# Side-chain changes in a minibinder against a TonB-dependent receptor

The target was a TonB-dependent receptor from Cyanophyceae, or possibly one domain of it. The site lay mainly along the last β-strand of the sequence and the loop leading into it.

Target sequence: MGVKADLTDSLSATLSAYQITKTNILTEDPEDPDFSIPIGEVRSRGIELDVGGEILPGWNIFASAFLNDSIVTEGDEFSPEGDTLANSPKTGASLWTTYEIQSGDFQGLGFGFGLFYVGDREAEVPNDFVLPSYLRADTSLFYRRDNWDVQLNVRNLFDTQYYESGDSGSFTVFPGAPINVTGRISVRF

Starting minibinder, 79 residues: HDDDLIEREILFFHFQKDATAEDFAEPNEAEWEELAEADGTTIKYRDDPEEGQQIRIDIELPGLLFLRIILDRRRRPRQ

In silico complex, binder last:
């Protein structure tokens, strides 16, 4: 369920609410542990706000935020009821914004900035290890012309140490990429 | 119209500390043919019927950095 509003002719916002239930997940039979029966269930529910478009000529924004509750609603010894699903943060937000010069000698020159937040989340089910929240920033510099463009992206601008996910079966965490730089040149013809 | 033009990426690079070429193996890695390798630099070549000719240069300094550069050459029409 969602509501969309046009804030301007070029800028819109969407507020969404959802509930998704997955049933008939094979789980341990409480009467016979050597067998599985299809009684497992997980539920995801939440709200999300998305904003996107052009604020002023050449100034674009893409932003989102969510609240999420994803849990095991019918489980077993290895997937306890009430546990939060693995790698499923309860909160998150992102912002990406760019400005491109619209006229003059530097028409087509632009830059971008992004902030990306991911809240605490469990590494696995059963819940035994919490991956901490993180805030990451990116930036971009670009120059666009009719027949070619160049772009330079710096990801993880502040070299934040963070984890993408974890796997407790091997007692392993998967670190996010450190600061890195990507560039590209494209042509049209 | 801009949407009628063919866009082609002629140069790409990626620089990252504490990474290796194995961290950036491509799904089509077998299509790359090695032309040269020395002192942590590997040069590979690919000739894609649809994408054209590409040169990929990987520079690895273990424990320090990884840099990949891809140069794209348009295939000449066959006579």
């Amino acid at each position: 369920m969602g509501v969309k509003a046009d804030l301007t002719d070029s800028l819109s916002a969407t507020l969404s609410a959802y509930q998704i239930t997955k049933t008939n997940i094979l789980t341990e039979d409480p009467e016979d542990p050597d067998f599985s029966i299809p009684i497992g269930e997980v539920r995801s529910r939440g709200i999300e706000l998305d904003v996107g478009g052009e604020i002023l000529p050449g100034w674009n924004i893409f932003a989102s935020a969510f609240l999420n509750d994803s849990i095991v609603t019918e489980g077993d010894e290895f997937s306890p009821e009430g546990d939060t699903l693995a790698n499923s943060p309860k909160t998150g937000a992102s912002l990406w914004t760019t400005y491109e010069i619209q006229s003059g000698d530097f028409q087509g020159l632009g830059f971008g900035f992004g902030l990306f937040y991911v809240g605490d989340r469990e590494a696995e089910v059963p819940n035994d290890f919490v991956l901490p929240s993180y805030l990451r920033a990116d930036t971009s510099l670009f120059y666009r012309r009719d027949n070619w463009d160049v772009q330079l992206n710096v990801r993880n601008l502040f070299d934040t140490q963070y984890y993408e996910s974890g796997d407790s079966g091997s007692f392993t965490v998967f670190p996010g990429a450190p600061i890195n730089v990507t560039g590209r040149i494209s042509v049209r013809f | 119209h801009d949407d009628d033009l063919i866009e082609r990426e002629i140069l790409f690079f990626h620089f990252q500390k504490d990474a290796t070429a194995e961290d950036f193996a491509e799904p089509n890695e077998a299509e790359w043919e090695e032309l040269a390798e020395a002192d942590g630099t590997t040069i590979k070549y690919r000739d894609d019927p649809e994408e054209g000719q590409q040169i990929r240069i990987d520079i690895e300094l273990p424990g320090l950095l990884f840099l990949r550069i891809i140069l794209d050459r348009r295939r000449r029409p066959r006579q």

Every structure and every statement about binding here came from computation, with no experiment behind it.

In the starting model, the binder's first strand paired edge to edge with the target's last strand, from Val181 to Phe189. Each step changed the incumbent, the best design up to that point. Residues numbered up to 79 below are the binder's, and all higher numbers are the target's.

## Step 1: E7I

Glu7, in the first strand, lay against target Ser186 and Arg188, near the like charge of Asp149. Changing it to isoleucine was predicted to weaken binding. The variant could not be placed reliably on the target. Keeping an acid beside Arg188 may have mattered more than relieving repulsion from Asp149.

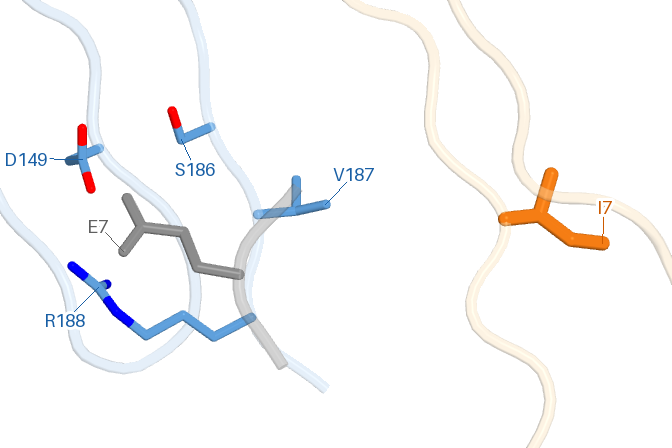
E7I laid onto the earlier pose near target Asp149, Ser186 and Arg188, with the old side chain gray, the new one orange and target residues blue. Each close-up shows one of several predicted models, with close polar atoms joined by dashes; the text goes by what most predictions agree on, which may be fewer bonds.

## Step 2: Q16H

Histidine replaced Gln16, which ended the first strand and rested on target Pro178 and Asn180. Predicted binding weakened sharply, and no dependable pose emerged. A rigid ring perhaps fitted this loop less well than a flexible amide.

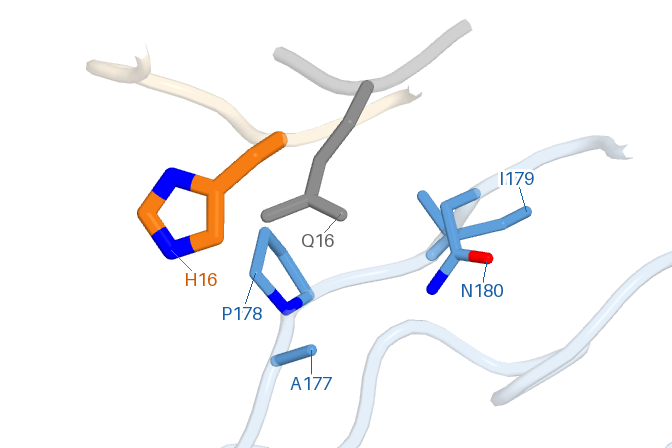
Q16H laid onto the earlier pose, beside target Pro178 and Asn180.

## Step 3: R8F

Arg8, whose contact was a backbone hydrogen bond to target Val187, became phenylalanine. The change was predicted to weaken binding greatly, leaving the binder's placement uncertain. Phenylalanine can make the same backbone bond, so the contacts did not explain the loss.

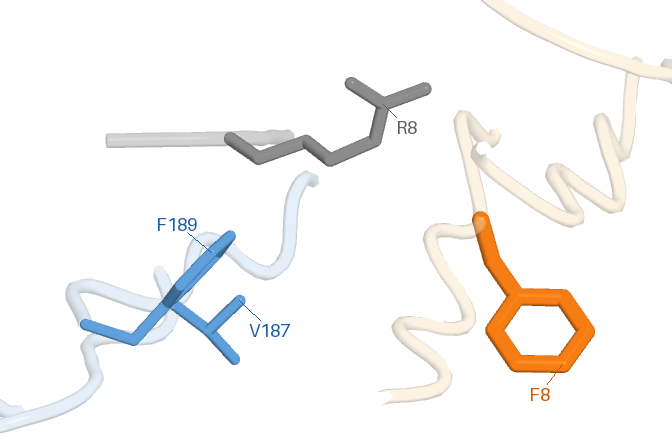
R8F laid onto the earlier pose, with target Val187 and Phe189.

## Step 4: R74L

Arg74 reached from the binder's fifth strand to target Phe189. Leucine in its place was predicted to weaken binding. No trustworthy complex resulted, and the shorter side chain may have been unable to reach the ring.

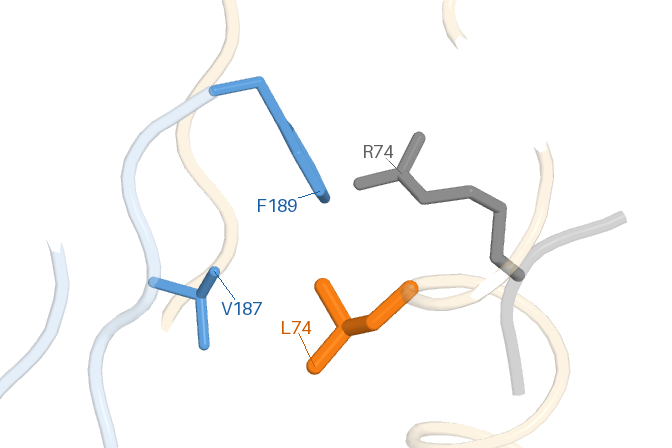
R74L with target Val187 and Phe189.

## Step 5: H14Y + R74L

This step combined the same leucine with tyrosine in place of His14, which touched target Asn180 and hydrogen-bonded to Thr182. The pair weakened predicted binding and gave no settled pose. Since R74L alone had also done so, the tyrosine's own effect remained unclear.

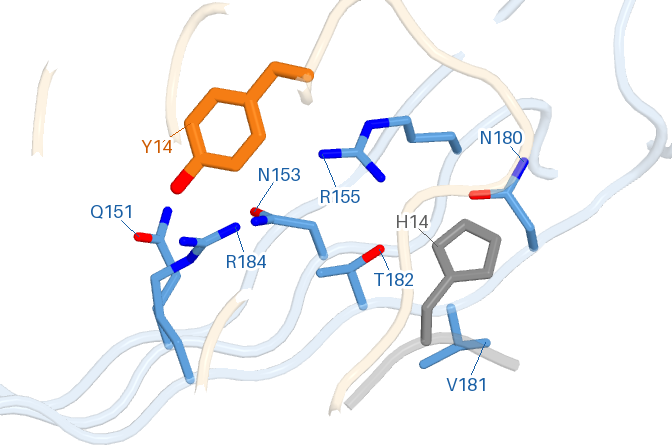
H14Y laid onto the earlier pose, near target Asn180 and Thr182.

## Step 6: F15W

Phe15, late in the first strand, met target Val181 through a backbone hydrogen bond. Tryptophan here was predicted to strengthen binding, and the variant became the incumbent.

Trp15 kept that bond and lay against Ile179, Asn180 and Val181. Binder Lys17 gained packing against Asp159 and Ile179, plus a backbone bond to the latter. The larger ring probably seated this end of the strand better, outweighing losses that included the salt bridge from binder Glu9 to Arg184.

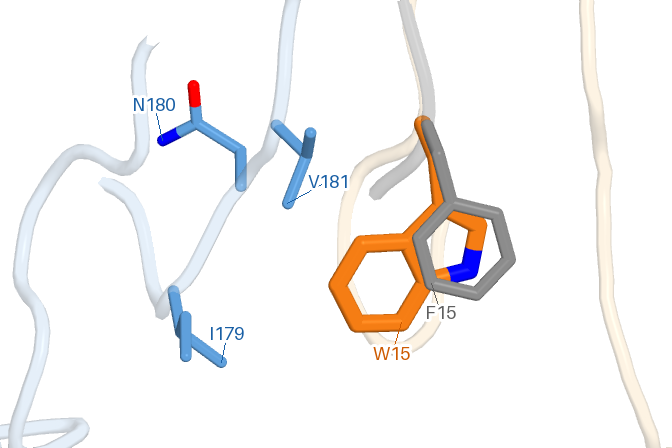
F15W with target Ile179, Asn180 and Val181.

## Step 7: R8L + K17T

Leucine replaced Arg8, the backbone partner of target Val187. Threonine replaced Lys17, a loop residue that touched Pro178 and Ile179 and formed a salt bridge with Asp159. Binding was predicted to weaken severely, with no reliable pose. Losing the salt bridge was a plausible cause, though either change could have contributed.

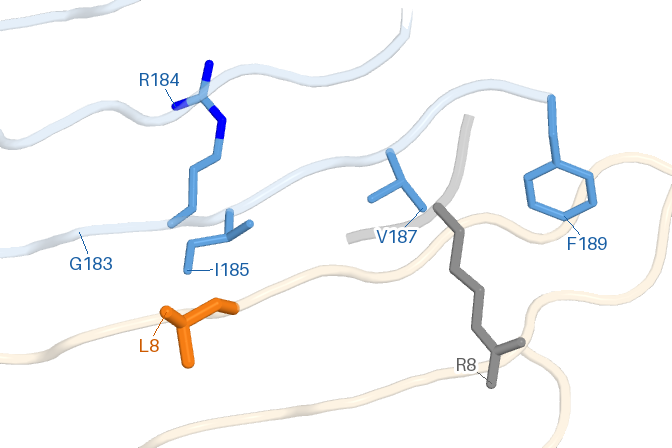
R8L laid onto the earlier pose, near target Ile185, Val187 and Phe189.

## Step 8: K17M

Lys17, the partner of target Asp159, was next changed alone, to methionine. This greatly weakened predicted binding and left the complex poorly defined. Methionine is similarly long and flexible but neutral, which suggested that the positive charge mattered.

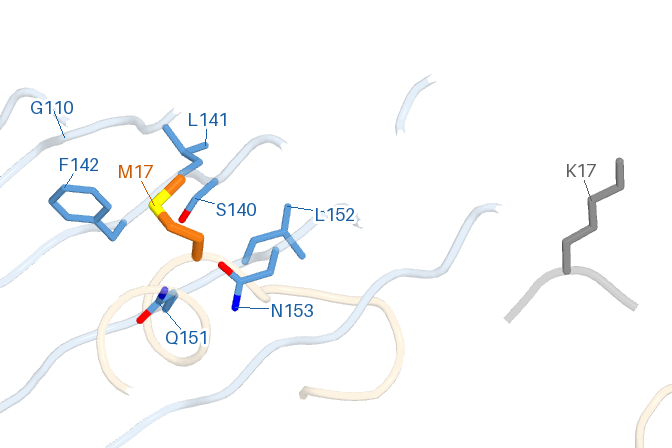
K17M laid onto the earlier pose, with target residues including Phe142, Gln151 and Leu152.

## Step 9: W15T + K17Y

Threonine replaced Trp15, which covered target Ile179 to Val181, and tyrosine replaced Lys17 beside Asp159. Together they were predicted to weaken binding by a wide margin. The binder found no convincing position, probably because it had lost both a broad ring and a salt bridge, although their shares could not be separated.

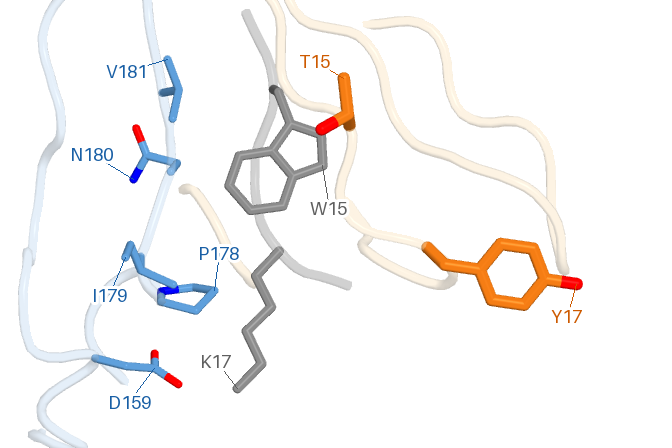
W15T + K17Y with target Asp159 and Pro178 to Val181.

## Step 10: R8E

Glutamate reversed the charge of Arg8, still bonded through its backbone to target Val187. The change was predicted to strengthen binding and joined F15W in the incumbent.

Glu8 formed salt bridges with Arg184 and Arg188 and a hydrogen bond to Ser186. The strand pairing also shifted locally: binder Glu9 took over the backbone bond to Val187, and Glu7 replaced Ile6 as the backbone partner of Phe189. The shift apparently turned position 8 toward a positively charged patch that suited an acid.

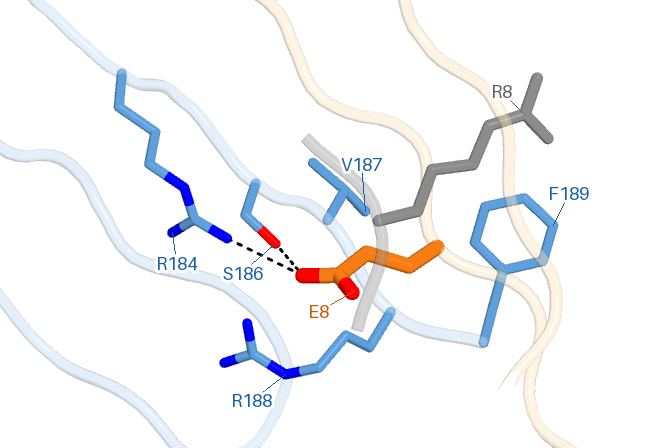
R8E with target Arg184, Ser186 and Arg188.

## Step 11: R76L

Arg76, in the fifth strand, only grazed target Arg188. Leucine left predicted binding about the same and was not kept. Leu76 made no lasting target contact, while binder Arg74 came near the like charge of Arg184. Removing the charge at position 76 seemed to offer little by itself.

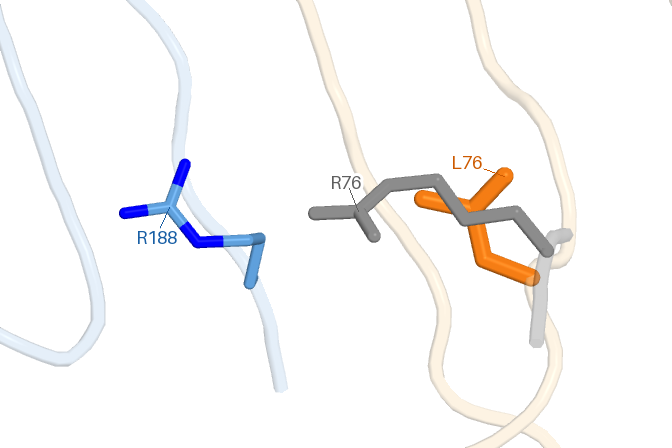
R76L with target Arg188.

## Step 12: E8R + F13Q

Glu8, paired with the target's arginines, reverted to arginine. Glutamine replaced Phe13, which sat mid-strand on target Leu152, Thr182 and Gly183. A large weakening of binding was predicted, and the pose was unresolved. The reversion undid an earlier gain, and a polar amide probably covered the Leu152 patch poorly, but neither effect was isolated here.

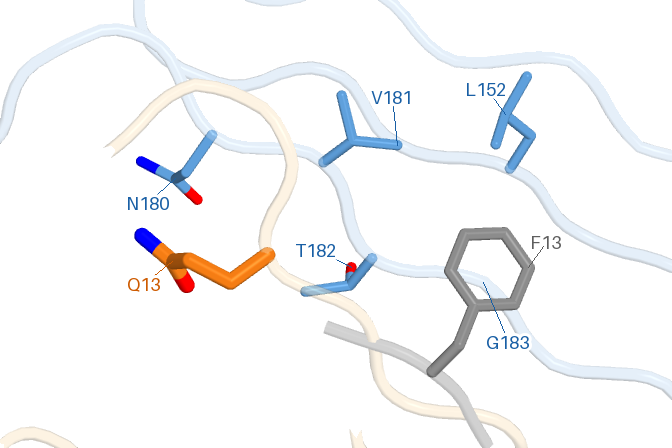
F13Q laid onto the earlier pose, near target Leu152, Thr182 and Gly183.

## Step 13: F13D + R76E

Acids replaced both Phe13, over target Leu152 and Gly183, and Arg76, at the fringe of Arg188. The combination was predicted to weaken binding drastically. The binder adopted a different pose in which neither new residue held a target contact. A charge on the nonpolar patch was the likelier cause, though Glu76 could have contributed.

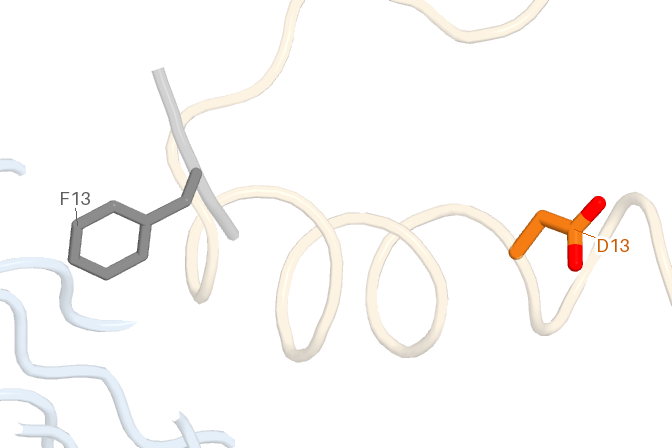
F13D with the old binder laid onto the new pose and no target residue close enough to draw.

## Step 14: I6V

Ile6, early in the first strand, leaned on target Arg188. Shortening it to valine made no appreciable difference to predicted binding, so the incumbent stayed. Val6 touched the same arginine, suggesting that the extra carbon was dispensable.

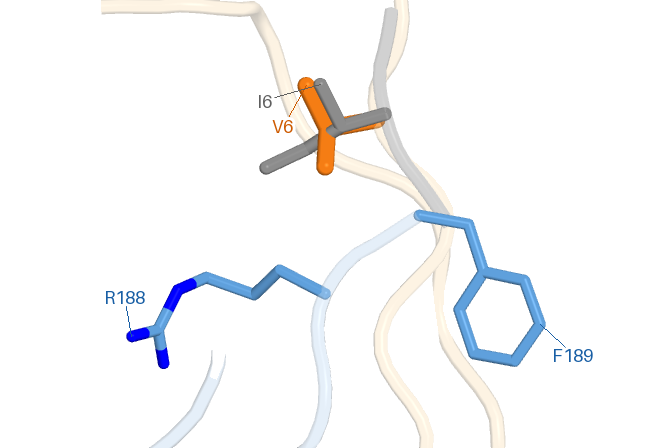
I6V with target Arg188 and Phe189.

## Step 15: E9D + F13M

Aspartate replaced Glu9, which bonded to the backbone of target Val187 and touched Phe189. Methionine replaced Phe13 over Leu152, Thr182 and Gly183. Predicted binding was essentially unchanged, and neither change was kept.

Asp9 retained the glutamate's contacts. Met13 still packed and bonded at Gly183 but lost Leu152 and Thr182, so another sizeable nonpolar side chain appeared adequate.

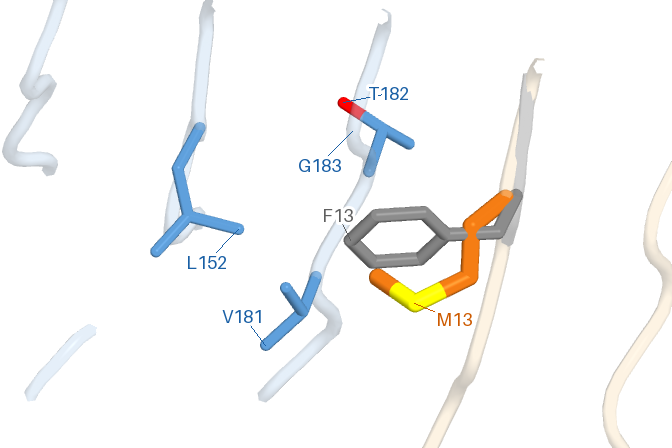
F13M with target Leu152, Thr182 and Gly183.

## Step 16: E9K + R76W

Glu9, against target Val187 and Phe189, became lysine, while Arg76, just brushing Arg188, became tryptophan. These changes were predicted to weaken binding. Lys9 preserved the old contacts and Trp76 made no stable ones, so the contacts gave no clear explanation. A positive charge at position 9 may have been unwelcome near the target's arginines.

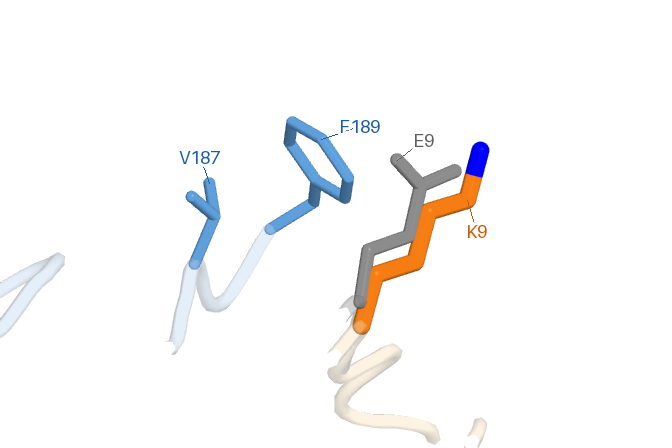
E9K with target Val187 and Phe189.

## Step 17: D72T + R76H

In the fifth strand, threonine replaced Asp72, which had no persistent target contact, and histidine replaced Arg76 at the edge of Arg188. The pair was predicted to strengthen binding greatly, and both changes entered the incumbent.

Neither new residue engaged the target steadily. Binder Ile10 gained contact with Ser186, Phe12 exchanged Arg184 for Thr182, and Arg74 approached Arg184. These small shifts did not explain so large a gain. Threonine favors β-strands more than aspartate does and may have steadied the binder's sheet, but neither change was tried alone.

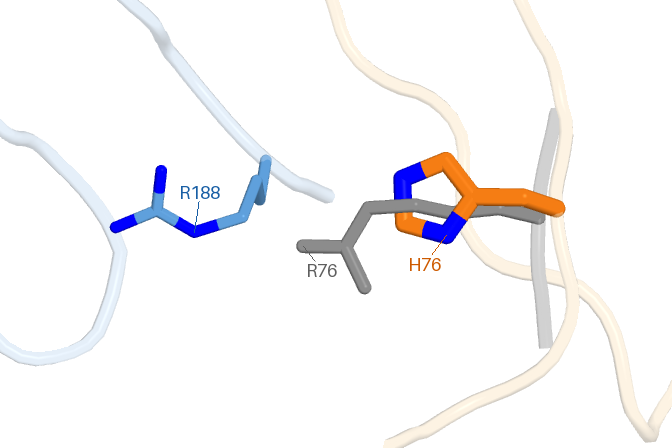
R76H with target Arg188.

## Step 18: F13W

Phe13, now covering target Leu152 and Val181 to Gly183, was enlarged to tryptophan. Predicted binding held about level, and phenylalanine stayed. Trp13 made the same contacts, including the backbone bond to Gly183, so the added bulk apparently found nothing more to cover.

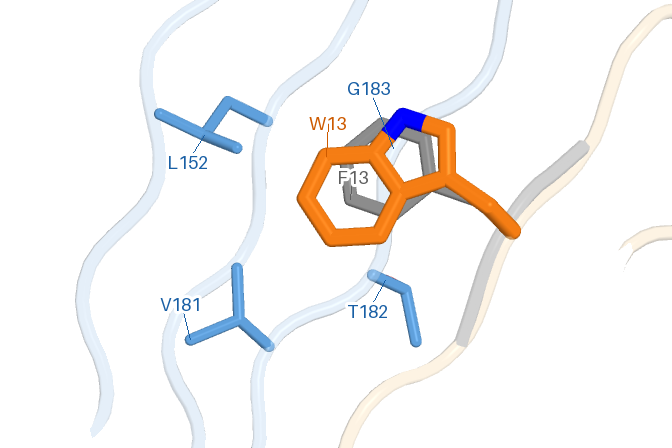
F13W with target Leu152 and Val181 to Gly183.

## Final design: R8E + F15W + D72T + R76H

The best design was the incumbent from step 17. It was predicted to bind far more strongly than the start, with a confidently modelled interface.

Final sequence: HDDDLIEEEILFFHWQKDATAEDFAEPNEAEWEELAEADGTTIKYRDDPEEGQQIRIDIELPGLLFLRIILTRRRHPRQ

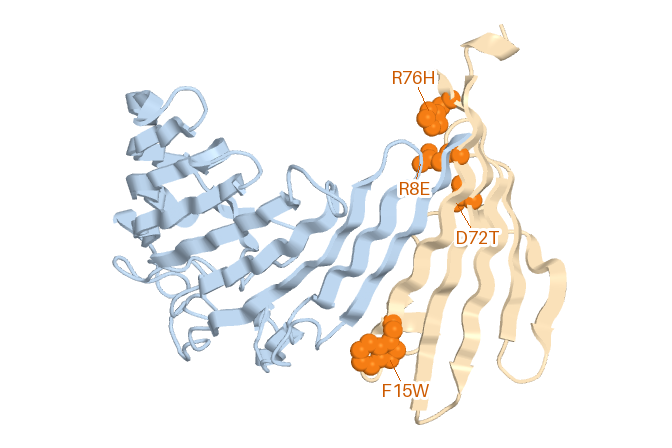
The final complex, with the target pale blue, the binder pale orange and side chains that differ from the start as orange spheres.

## What the predictions favored

The predictions favored a binder strand that paired with the target's last strand and the loop before it, through backbone bonds from positions 7, 9, 11, 13, 15 and 17. At one end, they preferred glutamate at 8, facing target Arg184, Ser186 and Arg188, with acids retained at 7 and 9. In the middle, position 13 suited a large nonpolar side chain over Gly183. At the other end, they favored tryptophan at 15 against Ile179 to Val181, glutamine at 16, and lysine at 17 for Asp159. Thr72 and His76 helped as a pair, apparently indirectly.

The single changes to avoid were isoleucine at 7, phenylalanine at 8, histidine at 16, neutral methionine at 17 and leucine at 74. Glutamine or aspartate at 13 and lysine at 9 also looked unfavorable, though only on the evidence of combined changes.